# Mutating a minibinder against a YHS domain-containing protein

The target is a YHS domain-containing protein from Alphaproteobacteria, possibly a single domain of the full protein.

Target sequence: MGELTRRSFVAAALAASCCGSAKAQNPPLAATRVALKGYDPVSYFTDGRPEKGSSEFTFAFDDTTYWFKSAEHRSLFAADPEHYAPQFDGYCAVQVSRGHKVEADPEAWTITNGKLYVFAGKPGVPIFQEQPVAIAEKAKENWSKLRATQ

Starting minibinder, 92 residues: VFEEILEEILSKKSKKEQIAIVKANYKQAKRLLRRAKEEGGEVNSKYLGIVAVDDSGSVTQYPLQRGKRVTVEELKRLIRFLERLLKRIEAE

Modelled complex:
Amino acid sequence: MGELTRRSFVAAALAASCCGSAKAQNPPLAATRVALKGYDPVSYFTDGRPEKGSSEFTFAFDDTTYWFKSAEHRSLFAADPEHYAPQFDGYCAVQVSRGHKVEADPEAWTITNGKLYVFAGKPGVPIFQEQPVAIAEKAKENWSKLRATQ
Amino acid sequence: VFEEILEEILSKKSKKEQIAIVKANYKQAKRLLRRAKEEGGEVNSKYLGIVAVDDSGSVTQYPLQRGKRVTVEELKRLIRFLERLLKRIEAE
Repeated sequence: MGELTRRSFVAAALAASCCGSAKAQNPPLAATRVALKGYDPVSYFTDGRPEKGSSEFTFAFDDTTYWFKSAEHRSLFAADPEHYAPQFDGYCAVQVSRGHKVEADPEAWTITNGKLYVFAGKPGVPIFQEQPVAIAEKAKENWSKLRATQ
Repeated sequence: VFEEILEEILSKKSKKEQIAIVKANYKQAKRLLRRAKEEGGEVNSKYLGIVAVDDSGSVTQYPLQRGKRVTVEELKRLIRFLERLLKRIEAE
């Protein structure tokens, strides 16, 4: 704990307290992928449908940027990102189970066991739903390696 | 340094906002602890930022220094700090 405290005691970080809105610094996310093609991950849970987000309302979570349709949805996400974030950073869950990162179609989705899954196209939805536990577990197994790749 | 920055942020917030902020950061720390256990006992400190949510719906993210590693033991200590902090705020 002392090393984290000393290593994290960066005068620049404390000086950055003058930048209470350090959102632009956190992290260099202008170069970071926007998940779900800019669709709002919260809307799947609150409204049961995909909805486009806006670059006005953003939140960085891990190595990914999420857009939201409203400040309220961003606040819900910020309070509990793990709950609302799509599994596998919004890559196609079926393709992750096969060892690949493939961008998802935000219109191809399901919530299963309280988790949001998305797919490269609508045919991926019934494929996933035939074996949701098996596919999700294989995807989770593959994801720790895939997460680090570009 | 996390603890010091968080307490400074909280000093400017209402009790309701303080509770919300501490709970959000607690959930993040718990998630990172699970990840650290799965990934060799540590995670990159870039994943350990501070999130402040206010009643107006404003969200601010405060990055910590990048390029450092945070161990399982450090995350456990942080989680205990956040638990104690939440109890103090709720008792006030």

The site centers on a target strand carrying Phe59, Ala60 and Phe61. Around it lie the acidic Asp62, Asp63, Asp80 and Glu82, a helix bearing Arg74, Ser75 and Ala78, and Arg147 near the C-terminus.

All structures here come from a model, and every effect on binding is computed from them rather than measured. Each round tests a mutation on the working design, the best design so far, which begins as the starting minibinder and changes only where stated.

## Round 1: Tyr47→Leu

Binder Tyr47, in a loop, rests against target Asp62 and Asp63 and hydrogen-bonds to the latter. What happens with leucine here?

Prediction: The mutation is expected to reduce affinity sharply. Leucine still meets Asp62 but loses Asp63, and the binder shifts. This acidic loop probably suits tyrosine's hydroxyl better than a plain hydrocarbon.

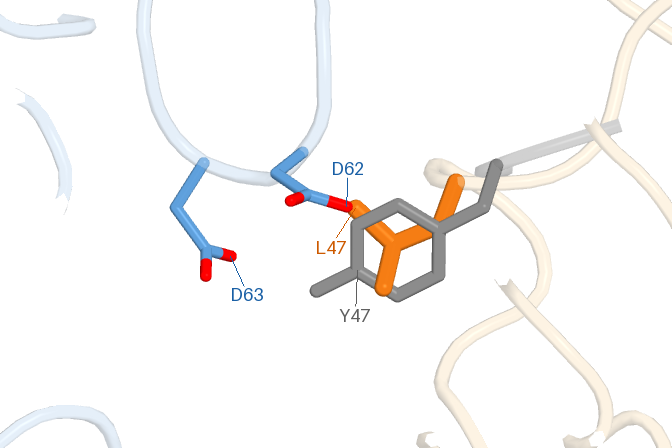
Tyr47→Leu, with the old side chain in gray, the new one in orange, and target Asp62 and Asp63 in blue. Dashes in these pictures mark polar contacts in a single prediction; only those that persist from model to model count as bonds in the text.

## Round 2: Gln61→Leu

On binder strand 3, Gln61 contacts target Asn26, Phe59 and Ala60 and hydrogen-bonds to the Ala60 backbone. How does leucine compare?

Prediction: It scores far below the working design. No reliable binding arrangement emerges, plausibly because leucine lacks an amide to anchor it to the target strand.

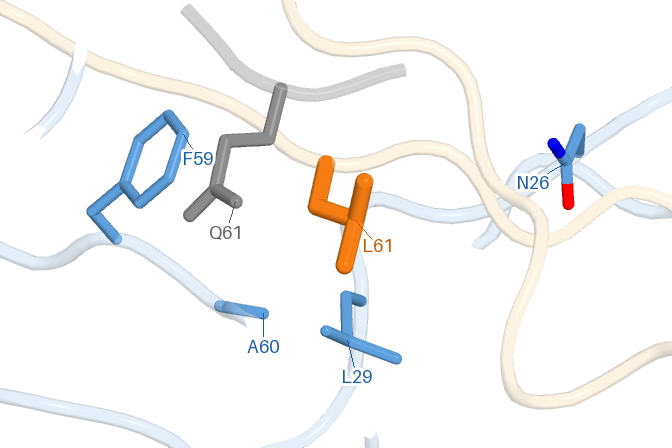
Gln61→Leu with target Asn26, Leu29, Phe59 and Ala60.

## Round 3: Arg35→Tyr

Arg35, on binder helix 2, forms a salt bridge with target Asp62 while lying against the like-charged target Arg147. What does a neutral tyrosine do?

Prediction: The change is predicted to be very damaging. Tyrosine hydrogen-bonds to Arg147, but the Asp62 bridge disappears, as does one between binder Glu39 and Arg147. These losses seem to outweigh any relief from repulsion.

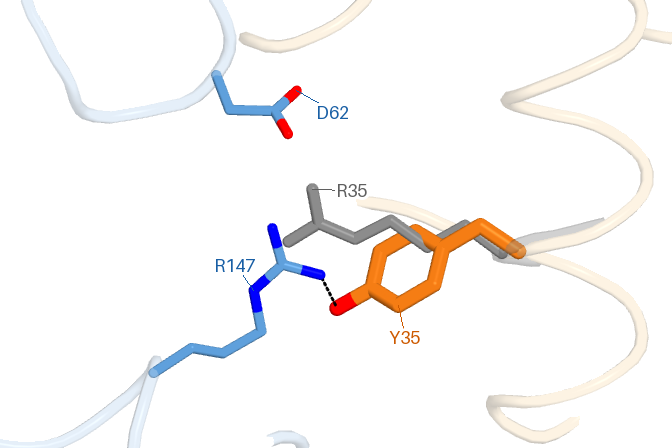
Arg35→Tyr with target Asp62 and Arg147.

## Round 4: Tyr62→His

Binder Tyr62, on strand 3, has no consistent partner on the target. Does histidine make a difference?

Prediction: The variant scores about level and is not kept. Histidine only grazes target Leu29, suggesting that either ring serves here.

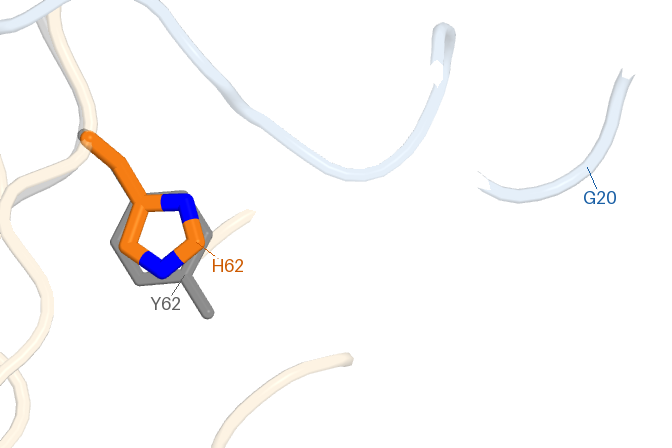
Tyr62→His with target Gly20.

## Round 5: Val51→Ile

Val51, on binder strand 2, sits against target Phe59. What follows from isoleucine's extra carbon?

Prediction: The variant is predicted to bind much more weakly. Isoleucine still meets Phe59, but binder Ala24 and Lys27 lose their packing against target Ala79 and Asp80, respectively. The added bulk may push helix 2 out of place.

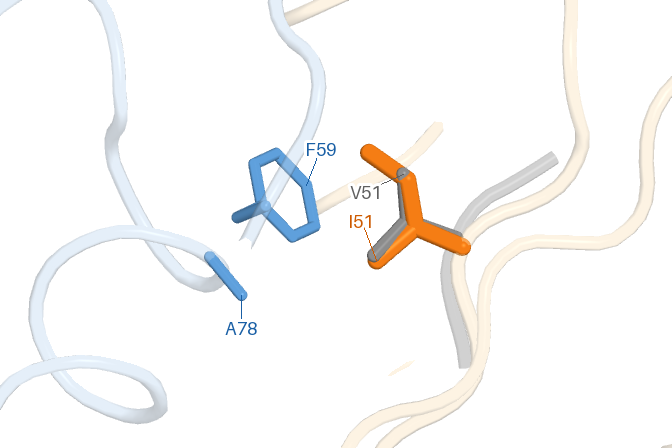
Val51→Ile with target Phe59 and Ala78.

## Round 6: Val59→Thr

Val59, on binder strand 3, nestles among target Phe59, Arg74, Ser75 and Ala78. How does the similarly shaped threonine fare?

Prediction: A large drop in affinity is expected, and the binder cannot be placed with confidence. Burying a hydroxyl against Phe59 and Ala78 is probably costly.

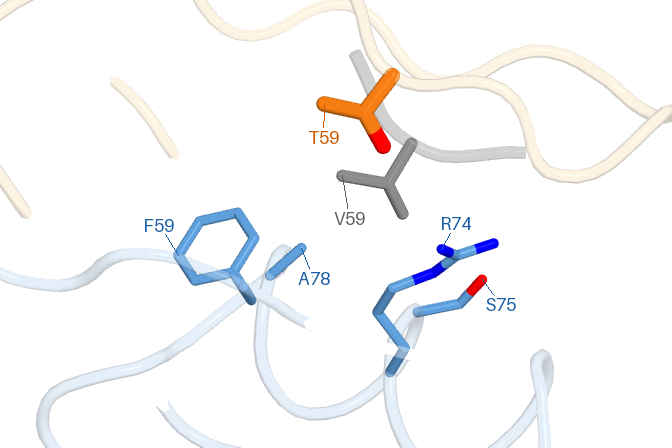
Val59→Thr, laid onto the earlier design's pose, with target Phe59, Arg74, Ser75 and Ala78.

## Round 7: Ser58→Leu

Binder Ser58, also on strand 3, just brushes target Ser75. What does the larger, nonpolar leucine bring?

Prediction: The variant scores far below the working design. The binder moves, and leucine makes only glancing contact with target Arg74. These contacts do not explain the drop.

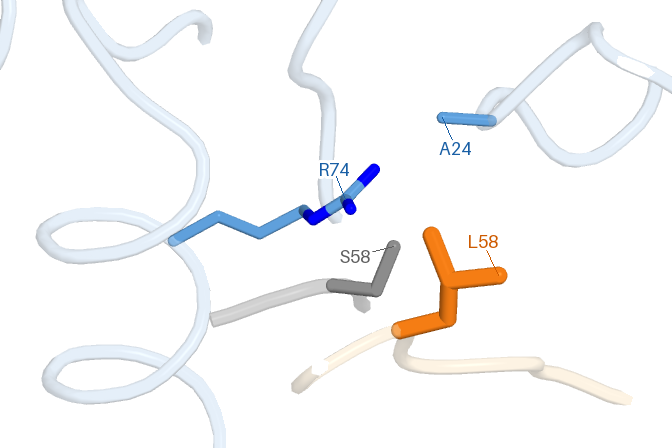
Ser58→Leu with target Ala24 and Arg74.

## Round 8: Val51→Met

Binder Val51 presents a short, branched side chain to target Phe59. What about a long, flexible methionine?

Prediction: Methionine is predicted to be severely damaging and leaves the binder's placement uncertain. Together with the isoleucine result, this suggests little room beyond valine.

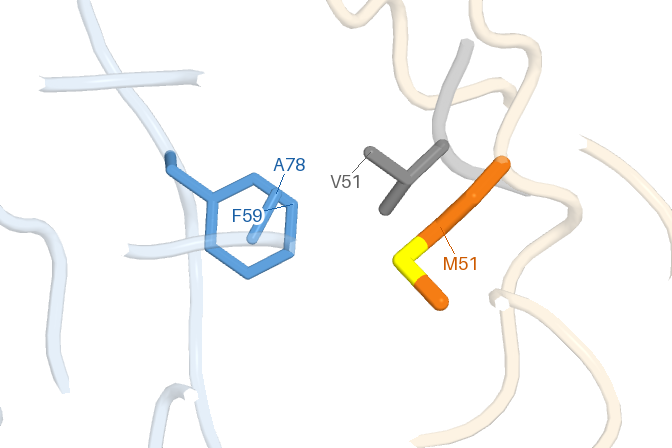
Val51→Met with target Phe59 and Ala78.

## Round 9: Tyr62→Gly

Binder Tyr62 makes no lasting target contact. What happens when glycine removes its side chain altogether?

Prediction: Much weaker binding is predicted, with no dependable model of the complex. Since histidine is tolerated, a ring may support the binder's own strand, which glycine would loosen.

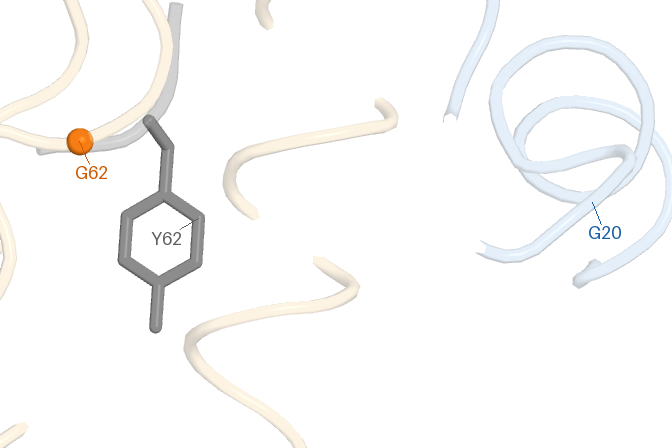
Tyr62→Gly with target Gly20.

## Round 10: Gly49→Arg

Gly49 lies in a binder loop with no regular contact to the target. How does arginine do there?

Prediction: The mutation is expected to enhance affinity and joins the working design. The binder shifts, and Arg49 hydrogen-bonds to the backbone of target Asp62, apparently spanning a gap that glycine cannot.

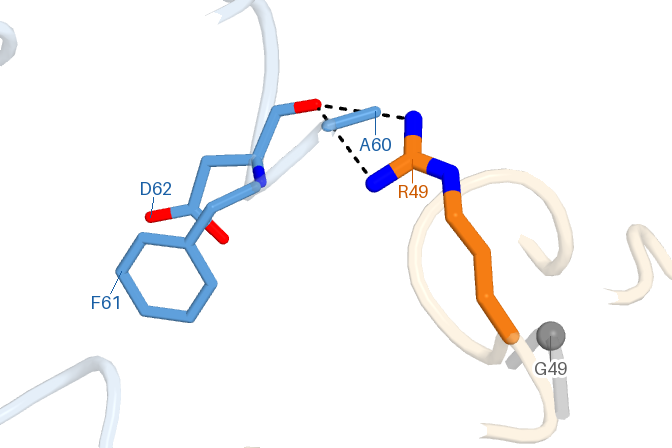
Gly49→Arg with target Ala60, Phe61 and Asp62.

## Round 11: Ile5→Leu

Ile5, on binder helix 1, lightly touches target Val10 and Ala13. Does its isomer leucine behave differently?

Prediction: Predicted affinity is essentially unchanged, so Ile5 stays. Leucine settles against Ala13, but this peripheral contact seems to add little.

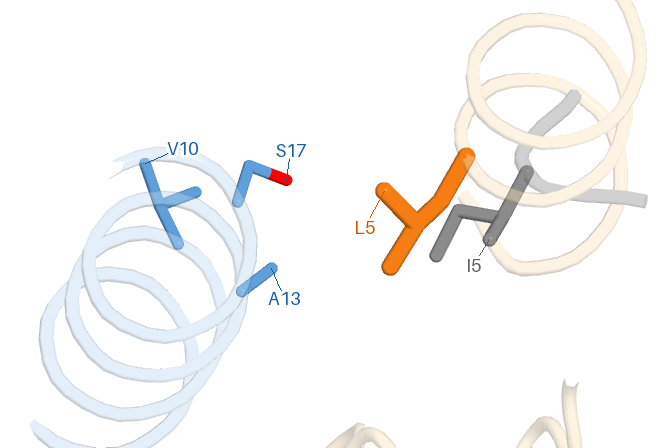
Ile5→Leu with target Val10, Ala13 and Ser17.

## Round 12: Arg49→Tyr

Binder Arg49 hydrogen-bonds to the target backbone at Asp62. What if tyrosine takes its place?

Prediction: The two score about the same, and arginine remains. Tyrosine lies against target Phe59 and bonds to the Ala60 backbone instead. Reaching the target backbone may matter more here than charge.

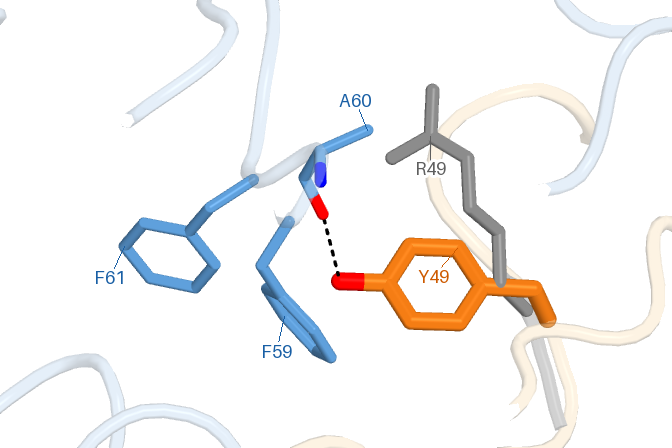
Arg49→Tyr, with the old binder laid onto the new pose, beside target Phe59, Ala60 and Phe61.

## Round 13: Arg31→Val

Arg31, on binder helix 2, contacts target Phe61 and Glu82 and forms a salt bridge with Asp62. How does a small, nonpolar valine compare?

Prediction: Valine is predicted to be tolerated, without a gain, and is not adopted. It keeps the Phe61 and Glu82 contacts. Target Asp63 switches partner from binder Lys46 to Arg35, and binder Arg49 gains a bond to the target Leu29 backbone, perhaps offsetting the lost Asp62 bridge.

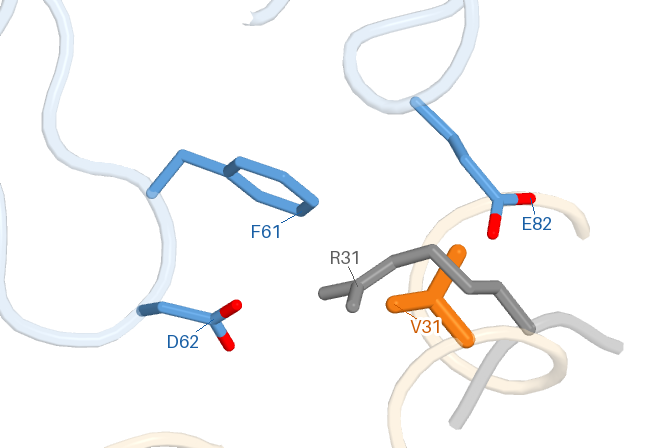
Arg31→Val with target Phe61, Asp62 and Glu82.

## Round 14: Val59→Thr

Binder Val59 still contacts target Phe59, Arg74, Ser75 and Ala78. How does threonine fare now that the binder carries Arg49?

Prediction: It again scores far below the working design. Threonine keeps Phe59 and Arg74 but loses Ser75 and Ala78, consistent with a patch that prefers a nonpolar partner.

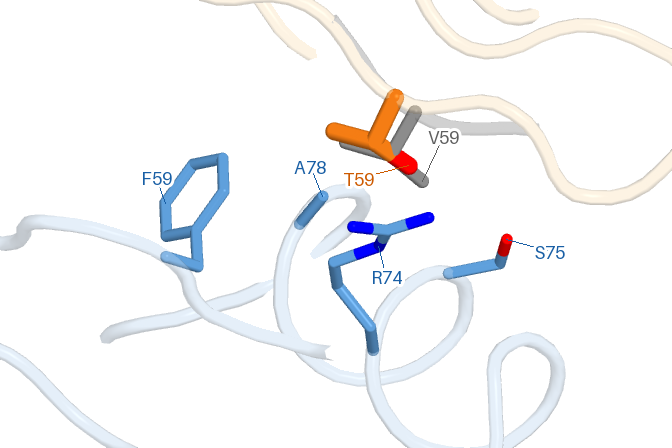
Val59→Thr with target Phe59, Arg74, Ser75 and Ala78.

## Round 15: Thr60→Val

Thr60, on binder strand 3, has no stable contact with the target. What comes of trading its hydroxyl for valine's methyl?

Prediction: The mutation is predicted to be advantageous and is carried forward. Valine only skims target Asn26, while binder Lys27 loses packing with target Asp80 and binder Gly57 loses its backbone bond to target Ser75. The contacts do not explain the gain, though valine's preference for strands may steady the binder.

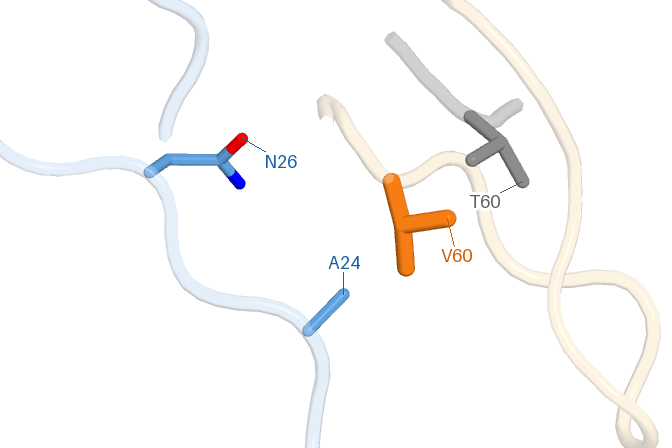
Thr60→Val with target Ala24 and Asn26.

## Round 16: Arg35→Lys

Binder Arg35 now forms salt bridges with target Asp62 and Asp63 and lies against Arg147. What does lysine, with the same charge, do?

Prediction: Lysine is expected to reduce affinity. It loses both bridges yet stays near the positive Arg147. Arginine's reach and broad guanidinium group probably matter as well as its charge.

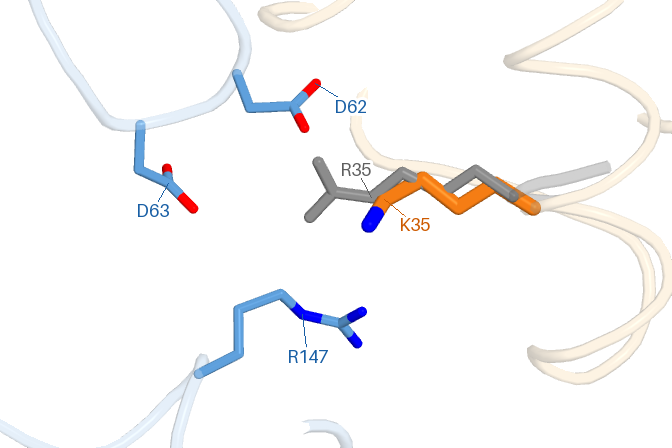
Arg35→Lys with target Asp62, Asp63 and Arg147.

## Round 17: Arg31→His

Binder Arg31 still pairs with target Asp62 and leans on Phe61 and Glu82. What is the effect of histidine?

Prediction: The variant is predicted to bind more tightly and becomes the working design. Histidine fits against all of these residues and hydrogen-bonds to Asp62 and Glu82. Binder Glu8, Lys27 and Arg35 also gain packing with target Leu14, Asp80 and Asp62, respectively. The compact ring seems to combine valine's packing with polar bonds to both acids.

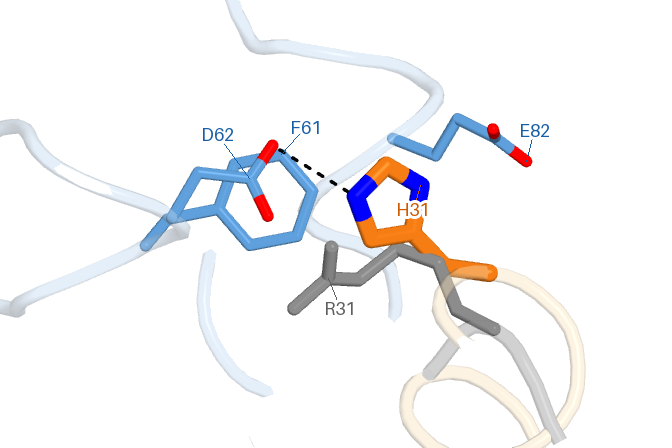
Arg31→His with target Phe61, Asp62 and Glu82.

## Round 18: Arg49→Pro

Binder Arg49 now lies along target Leu29 and Ala60 and bonds to the backbones of Leu29 and Asp62. How does a rigid proline do in this loop?

Prediction: Proline scores below the working design. It hardly reaches Leu29, and binder Tyr47 leaves target Asp62 and Asp63 for Pro28. A new bond from binder Ser45 to Asp63 apparently cannot make up for these losses.

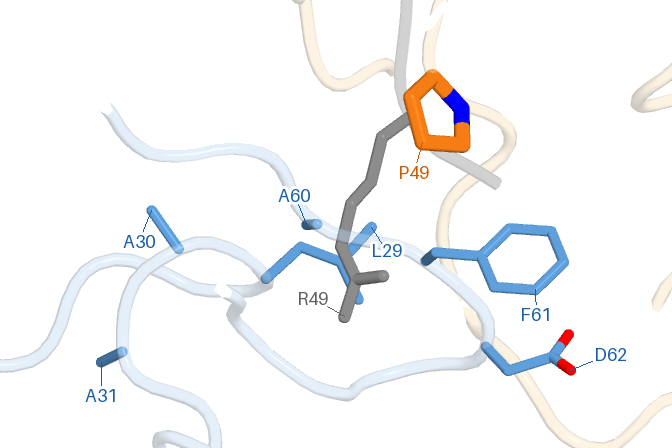
Arg49→Pro with target Leu29, Ala30, Ala31, Ala60, Phe61 and Asp62.

## The final design: Arg31→His/Gly49→Arg/Thr60→Val

The best design overall carries these three mutations. It scores far above the starting minibinder, and its interface is modelled with confidence.

Final sequence: VFEEILEEILSKKSKKEQIAIVKANYKQAKHLLRRAKEEGGEVNSKYLRIVAVDDSGSVVQYPLQRGKRVTVEELKRLIRFLERLLKRIEAE

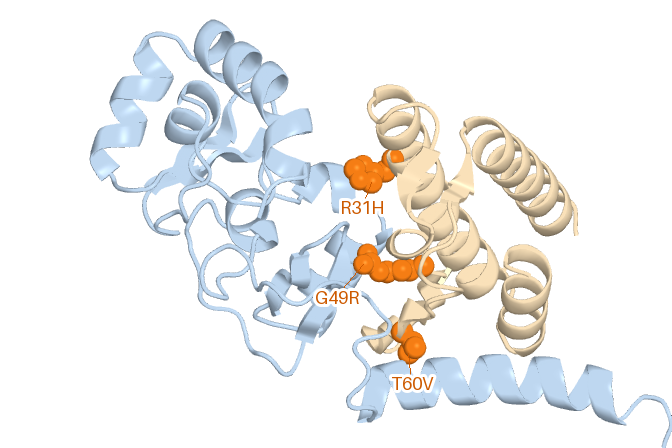
The whole final complex, with the target in pale blue, the binder in pale orange, and side chains that differ from the start as orange spheres.

## What this target wants from a binder

Against target Phe59, the predictions favor small, nonpolar side chains, with valine at binder positions 51 and 59. Extra bulk at 51 and a hydroxyl at 59 are both strongly disfavored. Along the neighboring target backbone they favor side chains that can hydrogen-bond: glutamine at binder position 61, and arginine or tyrosine at 49. Leucine at 61 and glycine or proline at 49 score lower.

At the acidic patch of target Asp62, Asp63 and Glu82, the preferred binder residues are His31, Arg35 and Tyr47. Geometry appears to count as much as charge, since histidine scores above arginine at 31 and lysine scores below it at 35. The predictions also argue against tyrosine at 35 and leucine at 47. Salt bridges from binder Lys27, Arg34 and Glu39 to target Asp80, Glu82 and Arg147, respectively, border this patch, though no round tests them directly.

Positions on binder strand 3 matter even where they have little target contact when tested. The predictions favor serine over leucine at 58, valine over threonine at 60, and a ring over glycine at 62.